The target is a YueH-like protein from Paenibacillaceae.

Target sequence: MNVTIIHAEMTQDPEKGYKGSVQFEVEGHKQPYEIILQLTSIRGTTWDYSLHFAKESGSEEQINAVEKAIEEDDDLFDDLIDAAAATLPEDEEA

Starting nanobody, numbered sequentially along the chain: QVQLVETGGGLVQAGGSLRLSCATSGFELSRYIGGWYRQAPGKERELVASILRTGNTLYADSVKGRFTISRDNAKNTISLEMNSLKPDDTAVYYCNIGGGPDEDKNNWGQGTQVTVSS

A model of the two together, with the target as the first chain:
């Protein structure tokens, strides 16, 4: 599955931990997607996610395939997390 | 077989430093997310620091500027440098390795005690 990042961001909240948003396209798919990522420490290093269309609804078969790829390809999921984390400002505490 | 072994805990005075180390085996460390978590008595386990596959680091607010997570893929270790320690840092510290959305791939060490006296 060939993914192109359109936009990424991540914020830190004292109560929610880290929350990220990545908008991306998949080659051959009708509509772009957005994945919301959240780390709350409940599941260790495992991030929670929700996946939806970024703008207009596309193909349900195609978004189901993206969800399956995320569940089966750890590199894909972790790459989305990294893309969001890379947008954090260089920590001023450095 | 995946194994995680924490070392480096102990008793230290407030303001002191410790270095925790997590020796990993049974997998290729470079493909995974690493992290340090801690749990004080009567409290829930909380994130201390995480290091992502590309080297991006995340920290709890309470430790920013004092703690540094690092990874050495050649030595299969994840380390936590702890400086300016406070009594509130007293806890059992756990190494964690994971990846993807599946909790079944989370692996935890048995923990190492850190005690900071005032």
């Amino acid at each position: 599955m060939n993914v192109t990042i359109i936009h990424a961001e991540m914020t830190q909240d004292p109560e929610k931990g880290y929350k990220g948003s990545v908008q991306f396209e998949v080659e051959g798919h009708k509509q772009p997607y957005e994945i919301i990522l959240q780390l709350t420490s409940i599941r260790g290093t495992t991030w929670d996610y929700s996946l939806h269309f970024a703008k207009e609804s596309g193909s349900e078969e195609q978004i189901n395939a993206v969800e399956k790829a995320i569940e089966e390809d750890d590199d894909l999921f972790d790459d989305l997390i990294d893309a969001a984390a890379a947008t954090l400002p260089e920590d001023e505490e450095a | 077989q995946v194994q995680l072994v924490e070392t480096g805990g102990g008793l230290v005075q407030a303001g002191g430093s410790l270095r925790l180390s997590c020796a990993t085996s049974g997998f290729e460390l470079s493909r995974y997310i690493g992290g340090w978590y801690r749990q004080a008595p009567g409290k829930e386990r909380e994130l201390v620091a995480s290091i992502l596959r590309t080297g991006n680091t995340l920290y709890a607010d309470s430790v920013k500027g004092r703690f540094t997570i690092s990874r050495d893929n050649a030595k299969n270790t994840i380390s936590l440098e702890m400086n300016s320690l406070k009594p509130d840092d007293t806890a059992v510290y756990y190494c964690n390795i994971g990846g993807g959305p599946d909790e079944d791939k989370n692996n935890w060490g048995q923990g190492t005690q850190v005690t900071v006296s005032s």

All structures, and all judgments of whether a mutation helps or harms binding, are computed rather than measured.

## Asn56Ser, Leu58Ala and Asn106Gly

This variant should bind the target far less tightly than the parent sequence, here the starting nanobody. In the parent's CDR2, Asn56 touches target Ala85, and Leu58 rests against target Tyr18 and Trp47. In CDR3, Asn106 hydrogen-bonds to target Arg43, Thr45 and Thr46. The shorter side chains plausibly give up both packing and polar contacts, but the variant has no reliable docking arrangement, and no mutation can be singled out.

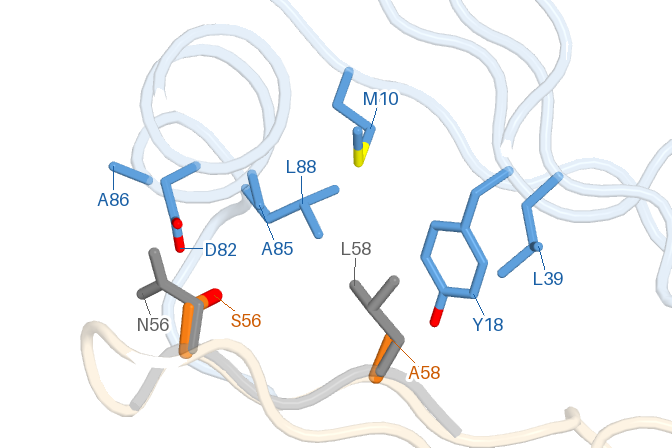
Asn56Ser and Leu58Ala are overlaid on the parent's pose near target Tyr18 and Ala85, with old side chains gray, new ones orange and target residues blue. The close-ups each come from a single predicted structure, whose polar contacts are dashed; the text follows the consensus of the predictions, so the two can differ.

## Gly34Ser, Pro101Glu and Glu103Pro

Following these mutations, the complex is predicted to be less stable. In CDR3, Pro101 lies against target Tyr49, Ile70, Glu71 and Phe77. Glutamate keeps only the Tyr49 and Glu71 contacts and brings its negative charge close to Glu71, a likely source of repulsion. Pro103 gives up the salt bridge to target Arg43, while Ser34 in CDR1 makes no lasting contact. Several nanobody contacts with target Thr45 also disappear.

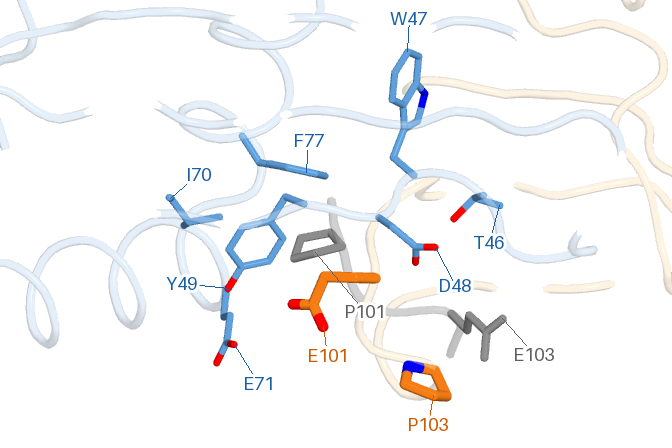
Pro101Glu and Glu103Pro are shown with target Thr46, Tyr49, Ile70, Glu71 and Phe77.

## Leu52Ser

The Leu52Ser variant probably binds much worse, according to the prediction. Leu52 in CDR2 packs against Ile81 and Asp82 on a target helix. With serine, the nanobody cannot be placed with confidence, which suggests that a small, polar side chain covers this spot poorly.

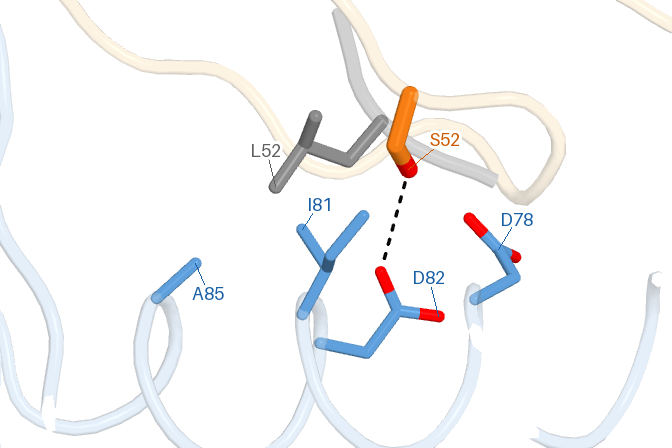
Leu52Ser is shown beside target Ile81, Asp82 and Ala85.

## Leu52Lys, Glu103Gln and Asn106Ser

This variant is expected to bind far less tightly than the parent sequence. No dependable complex emerges. Lys52 would place a charge beside the nonpolar target Ile81, Gln103 cannot form a salt bridge with target Arg43, and Ser106 may be too short for asparagine's hydrogen bonds. Any of these could contribute.

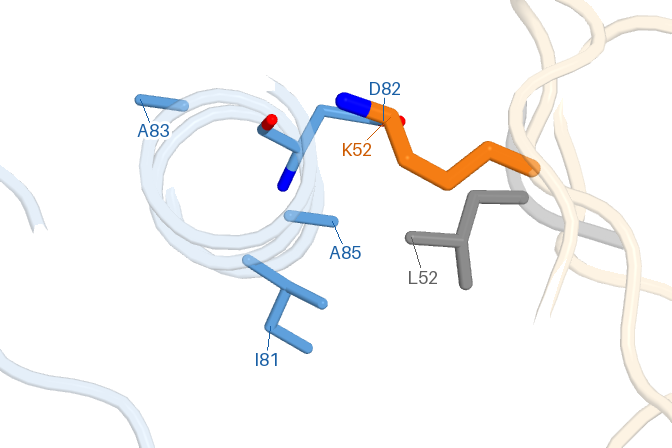
Leu52Lys is overlaid on the parent's pose near target Ile81 and Asp82.

## Arg53Gly and Gly100Ser

With these mutations, the modelled complex is much less stable. Arg53 in CDR2 forms salt bridges with target Asp75 and Asp79, which glycine cannot replace. Gly100 in CDR3 hydrogen-bonds through its backbone to target Asp78, and a side chain might disturb that close approach. The variant's orientation is uncertain, and the two effects cannot be separated.

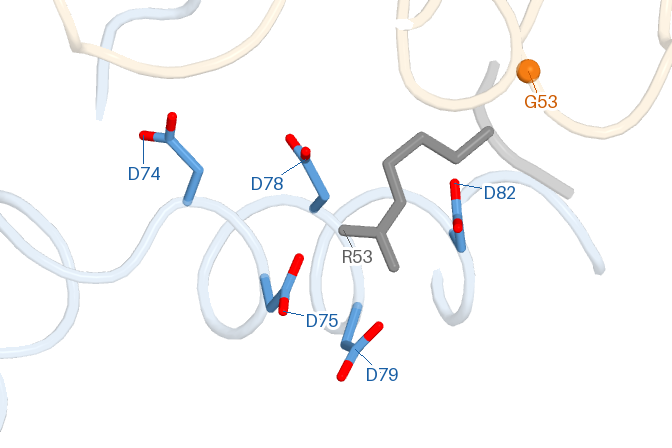
Arg53Gly is shown facing target Asp75, Asp78, Asp79 and Asp82.

## Gly34Ser, Leu52Val and Pro101Ala

This variant probably binds better, by prediction, and becomes the parent sequence. Ala101 keeps the contacts with target Tyr49 and Phe77 without bringing a charge toward Glu71. Val52 touches target Ala85 instead of Ile81 and Asp82, while Ser34 has no steady partner.

Elsewhere, nanobody Ile33 reaches target Ile81, and Arg53 gains a salt bridge to target Asp82, although Thr54 loses its hydrogen bond to that aspartate and Asn96 loosens its hold on target Thr45. The rearrangement may explain the gain, but credit belongs to the combination.

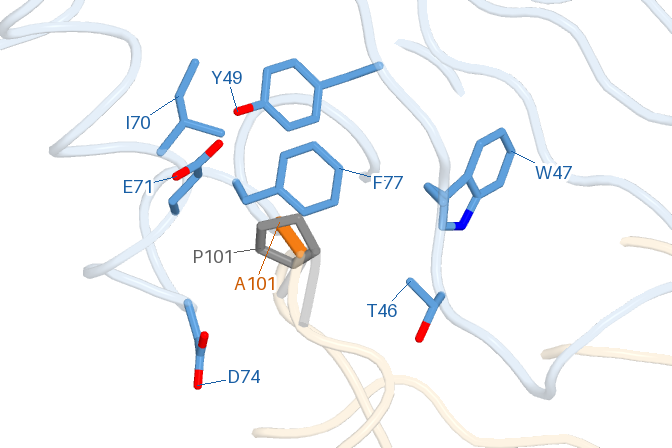
Pro101Ala is shown with target Tyr49, Ile70, Glu71 and Phe77.

## Arg53Lys

The Arg53Lys variant should bind less tightly than the parent sequence. Arginine now bridges target Asp75, Asp79 and Asp82. Lysine keeps only the salt bridge to Asp79, though it still touches Asp78 and Asp82 and its backbone hydrogen-bonds to the latter. Charge alone appears insufficient: arginine's broad guanidinium group can engage several carboxylates more readily than lysine's compact amino group.

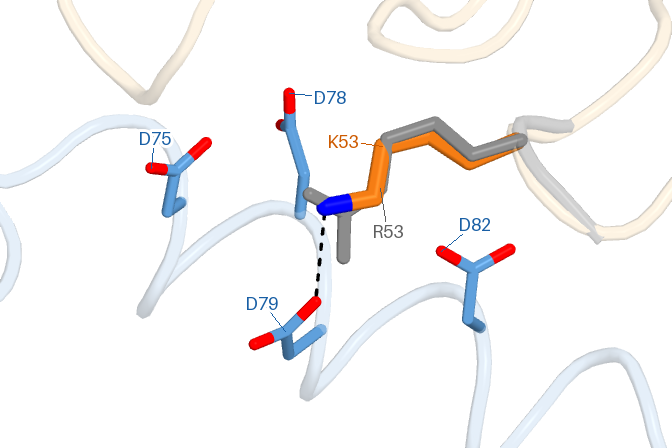
Arg53Lys is shown among target Asp75, Asp78, Asp79 and Asp82.

## Gly98Glu

Following Gly98Glu, the computed complex is far less stable. Gly98 in CDR3 has no persistent target contact in this parent, so lost contacts do not explain the result, and the variant gives no trustworthy structure. Glutamate may crowd the nearby target loop around Thr45 or alter the shape of CDR3.

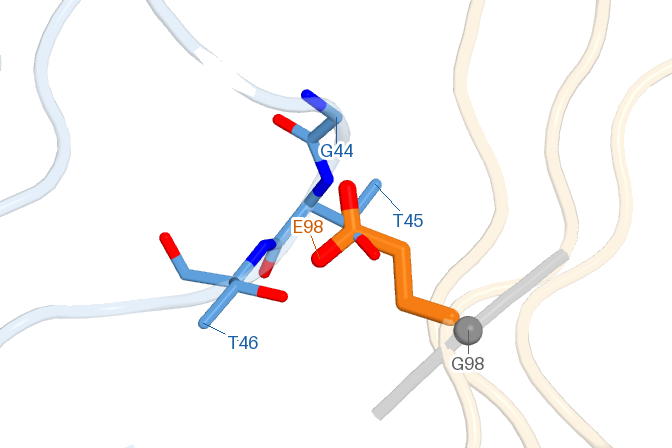
Gly98Glu is overlaid on the parent's pose beside target Gly44, Thr45 and Thr46.

## Gly100Arg

The Gly100Arg variant probably binds much worse, as modelled. Arginine might seem well matched to the acidic surface nearby, yet no convincing docking arrangement remains. The parent contacts target Asp78 through the backbone of Gly100, which may leave little room for a side chain. That reading also fits the earlier variant containing Gly100Ser.

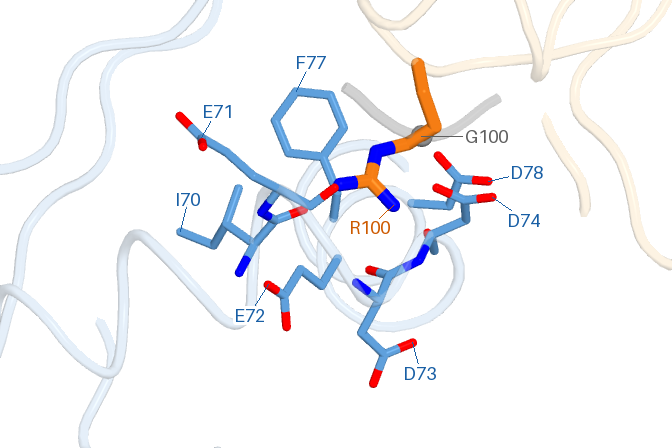
Gly100Arg is overlaid on the parent's pose near target Glu71, Asp74, Phe77 and Asp78.

## Arg53Gly and Glu103Pro

This variant is predicted to bind far less tightly than the parent sequence, and its placement is unresolved. Glycine removes the salt bridges from position 53 to target Asp75, Asp79 and Asp82, whereas Glu103 now only touches target Thr46. Since even lysine is predicted to weaken binding, losing the arginine is the likelier cause.

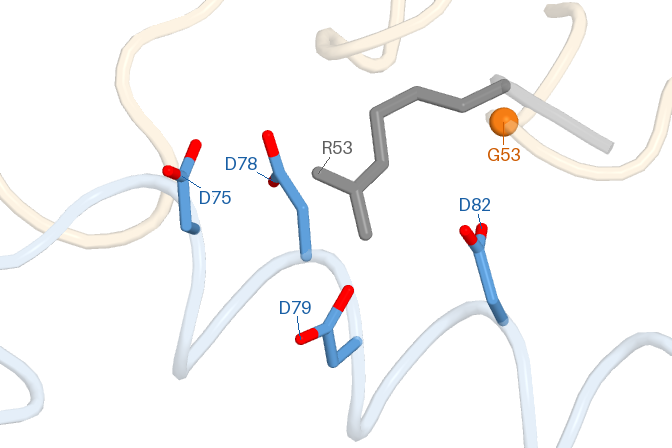
Arg53Gly is shown beside target Asp75, Asp78, Asp79 and Asp82.

## Val52Leu and Glu103Pro

After these mutations, the complex is predicted to be more stable, and both are carried forward. The restored Leu52 reaches target Ile81 in place of Ala85, a plausible hydrophobic gain. Pro103 gives up the contact with target Thr46, though it might stiffen CDR3. Neither effect is isolated, but proline is evidently tolerated here, so the earlier losses in variants containing it may stem from their other mutations.

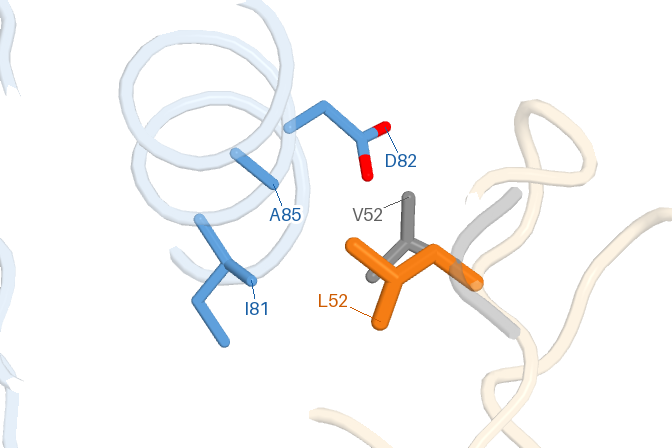
Val52Leu is shown against target Ile81, Asp82 and Ala85.

## Asn56Lys

The Asn56Lys variant probably binds better in the model and becomes the parent sequence. Asn56 now only grazes target Ala85 and Ala86. The longer lysine packs against target Leu88 and hydrogen-bonds to the backbone of Leu88 and Pro89. Its advantage appears to be reach, with a hydrocarbon stem for packing and an amino tip for backbone carbonyls.

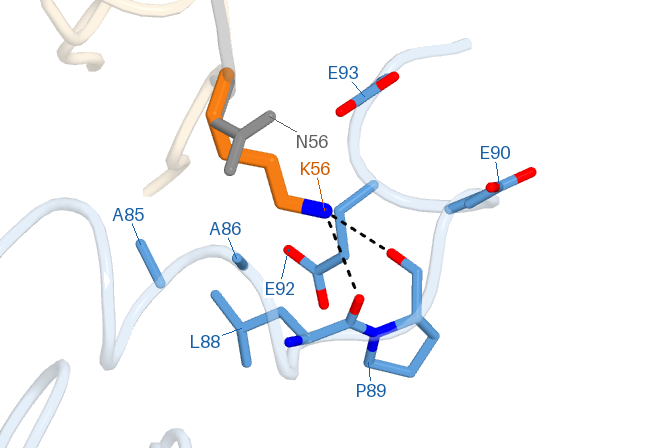
Asn56Lys is shown with target Ala85, Ala86, Leu88 and Pro89.

## Leu52Tyr

The Leu52Tyr variant should bind less tightly than the parent sequence. Tyrosine keeps the contact with target Ile81 and adds packing and a hydrogen bond with target Trp47. Nanobody Ile33, however, shifts from target Ile81 to Thr45. The contacts do not clearly explain the decline, though the bulky ring may displace its neighbors.

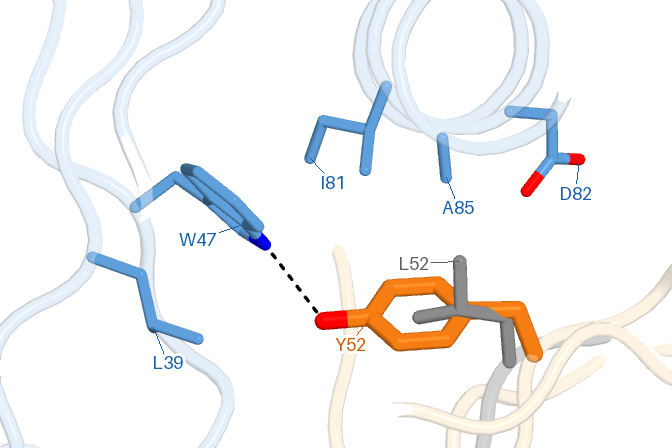
Leu52Tyr is shown with target Leu39, Trp47 and Ile81.

## Leu58Ile

Following Leu58Ile, the modelled complex is less stable. Leucine touches both Tyr18 and Trp47 of the target, whereas isoleucine keeps only Tyr18. New contacts from framework Tyr37 and Trp108 to target Thr45 apparently do not compensate. The isomers are equally large, so leucine's branching farther from the backbone probably suits this aromatic patch better.

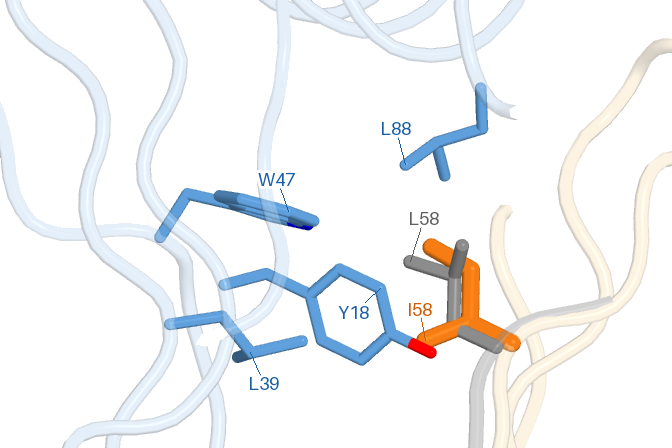
Leu58Ile is shown beside target Tyr18, Leu39 and Trp47.

## Arg53Ser, Lys56Ser and Lys105Gly

This variant probably binds much worse, by computation, and has no well-defined position on the target. It removes the side chains behind the Arg53 salt bridges, the Lys56 contacts with target Leu88 and Pro89, and the salt bridge from CDR3 Lys105 to target Asp74. Stripping positive charge from a nanobody facing an acidic surface is a plausible cause, though the individual shares are unknown.

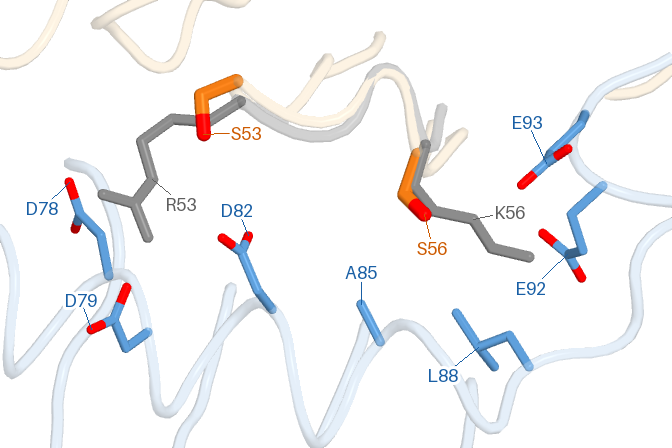
Lys56Ser and Arg53Ser are overlaid on the parent's pose near target Asp79, Asp82 and Leu88.

## Ser34Gly and Gly99Ala

This variant is expected to bind more tightly than the parent sequence, and both mutations are kept. In CDR3, Gly99 only brushes target Asp74 and Asp78, whereas alanine's methyl group packs against Asp74. The restored Gly34 lightly touches target Thr45. Nanobody Arg31 gains a salt bridge to target Asp75, Tyr37 gains packing on target Ser41, and Ile33 trades target Ile81 for Thr45. Either mutation could drive this apparent improvement in fit.

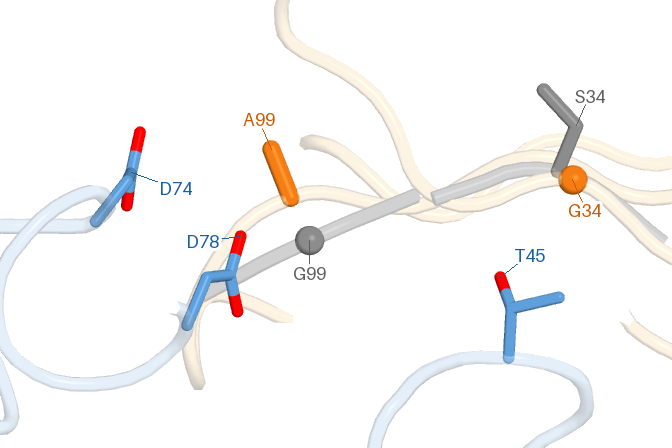
Gly99Ala and Ser34Gly are shown with target Thr45, Asp74 and Asp78.

## The resulting nanobody

This last variant is the best overall, with a confidently modelled interface and far better predicted binding than the starting nanobody. Its net mutations are Asn56Lys, Gly99Ala, Pro101Ala and Glu103Pro.

Final sequence: QVQLVETGGGLVQAGGSLRLSCATSGFELSRYIGGWYRQAPGKERELVASILRTGKTLYADSVKGRFTISRDNAKNTISLEMNSLKPDDTAVYYCNIGAGADPDKNNWGQGTQVTVSS

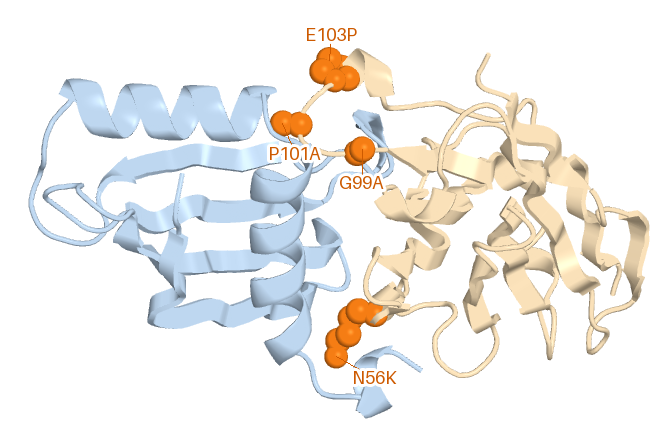
The final complex is shown with the target pale blue, the nanobody pale orange and side chains that differ from the start as orange spheres.

## What the target asks of a binder

The predictions favor well-placed positive charge along the target's acidic helical surface. Nanobody Arg53 engages Asp75, Asp79 and Asp82 and is preferred to lysine, while Arg31 and Lys105 pair with target Asp75 and Asp74. At position 56, a long lysine reaches the target backbone at Leu88.

They also favor medium-sized aliphatic side chains on the hydrophobic patches: Leu52 against target Ile81, and Leu58 against target Tyr18 and Trp47. CDR3 does best with small residues, namely glycine at 98 and 100 and alanine at 99 and 101, the last facing target Tyr49 and Phe77. Nanobody Tyr37, Asn96 and Asn106 hydrogen-bond to the target segment from Arg43 to Thr46, although none is mutated on its own.

The predictions argue against replacing Arg53, putting serine or tyrosine at 52 or isoleucine at 58, and adding large, charged side chains at 98 or 100. With less certainty, they also discourage an acidic residue at 101, beside target Glu71.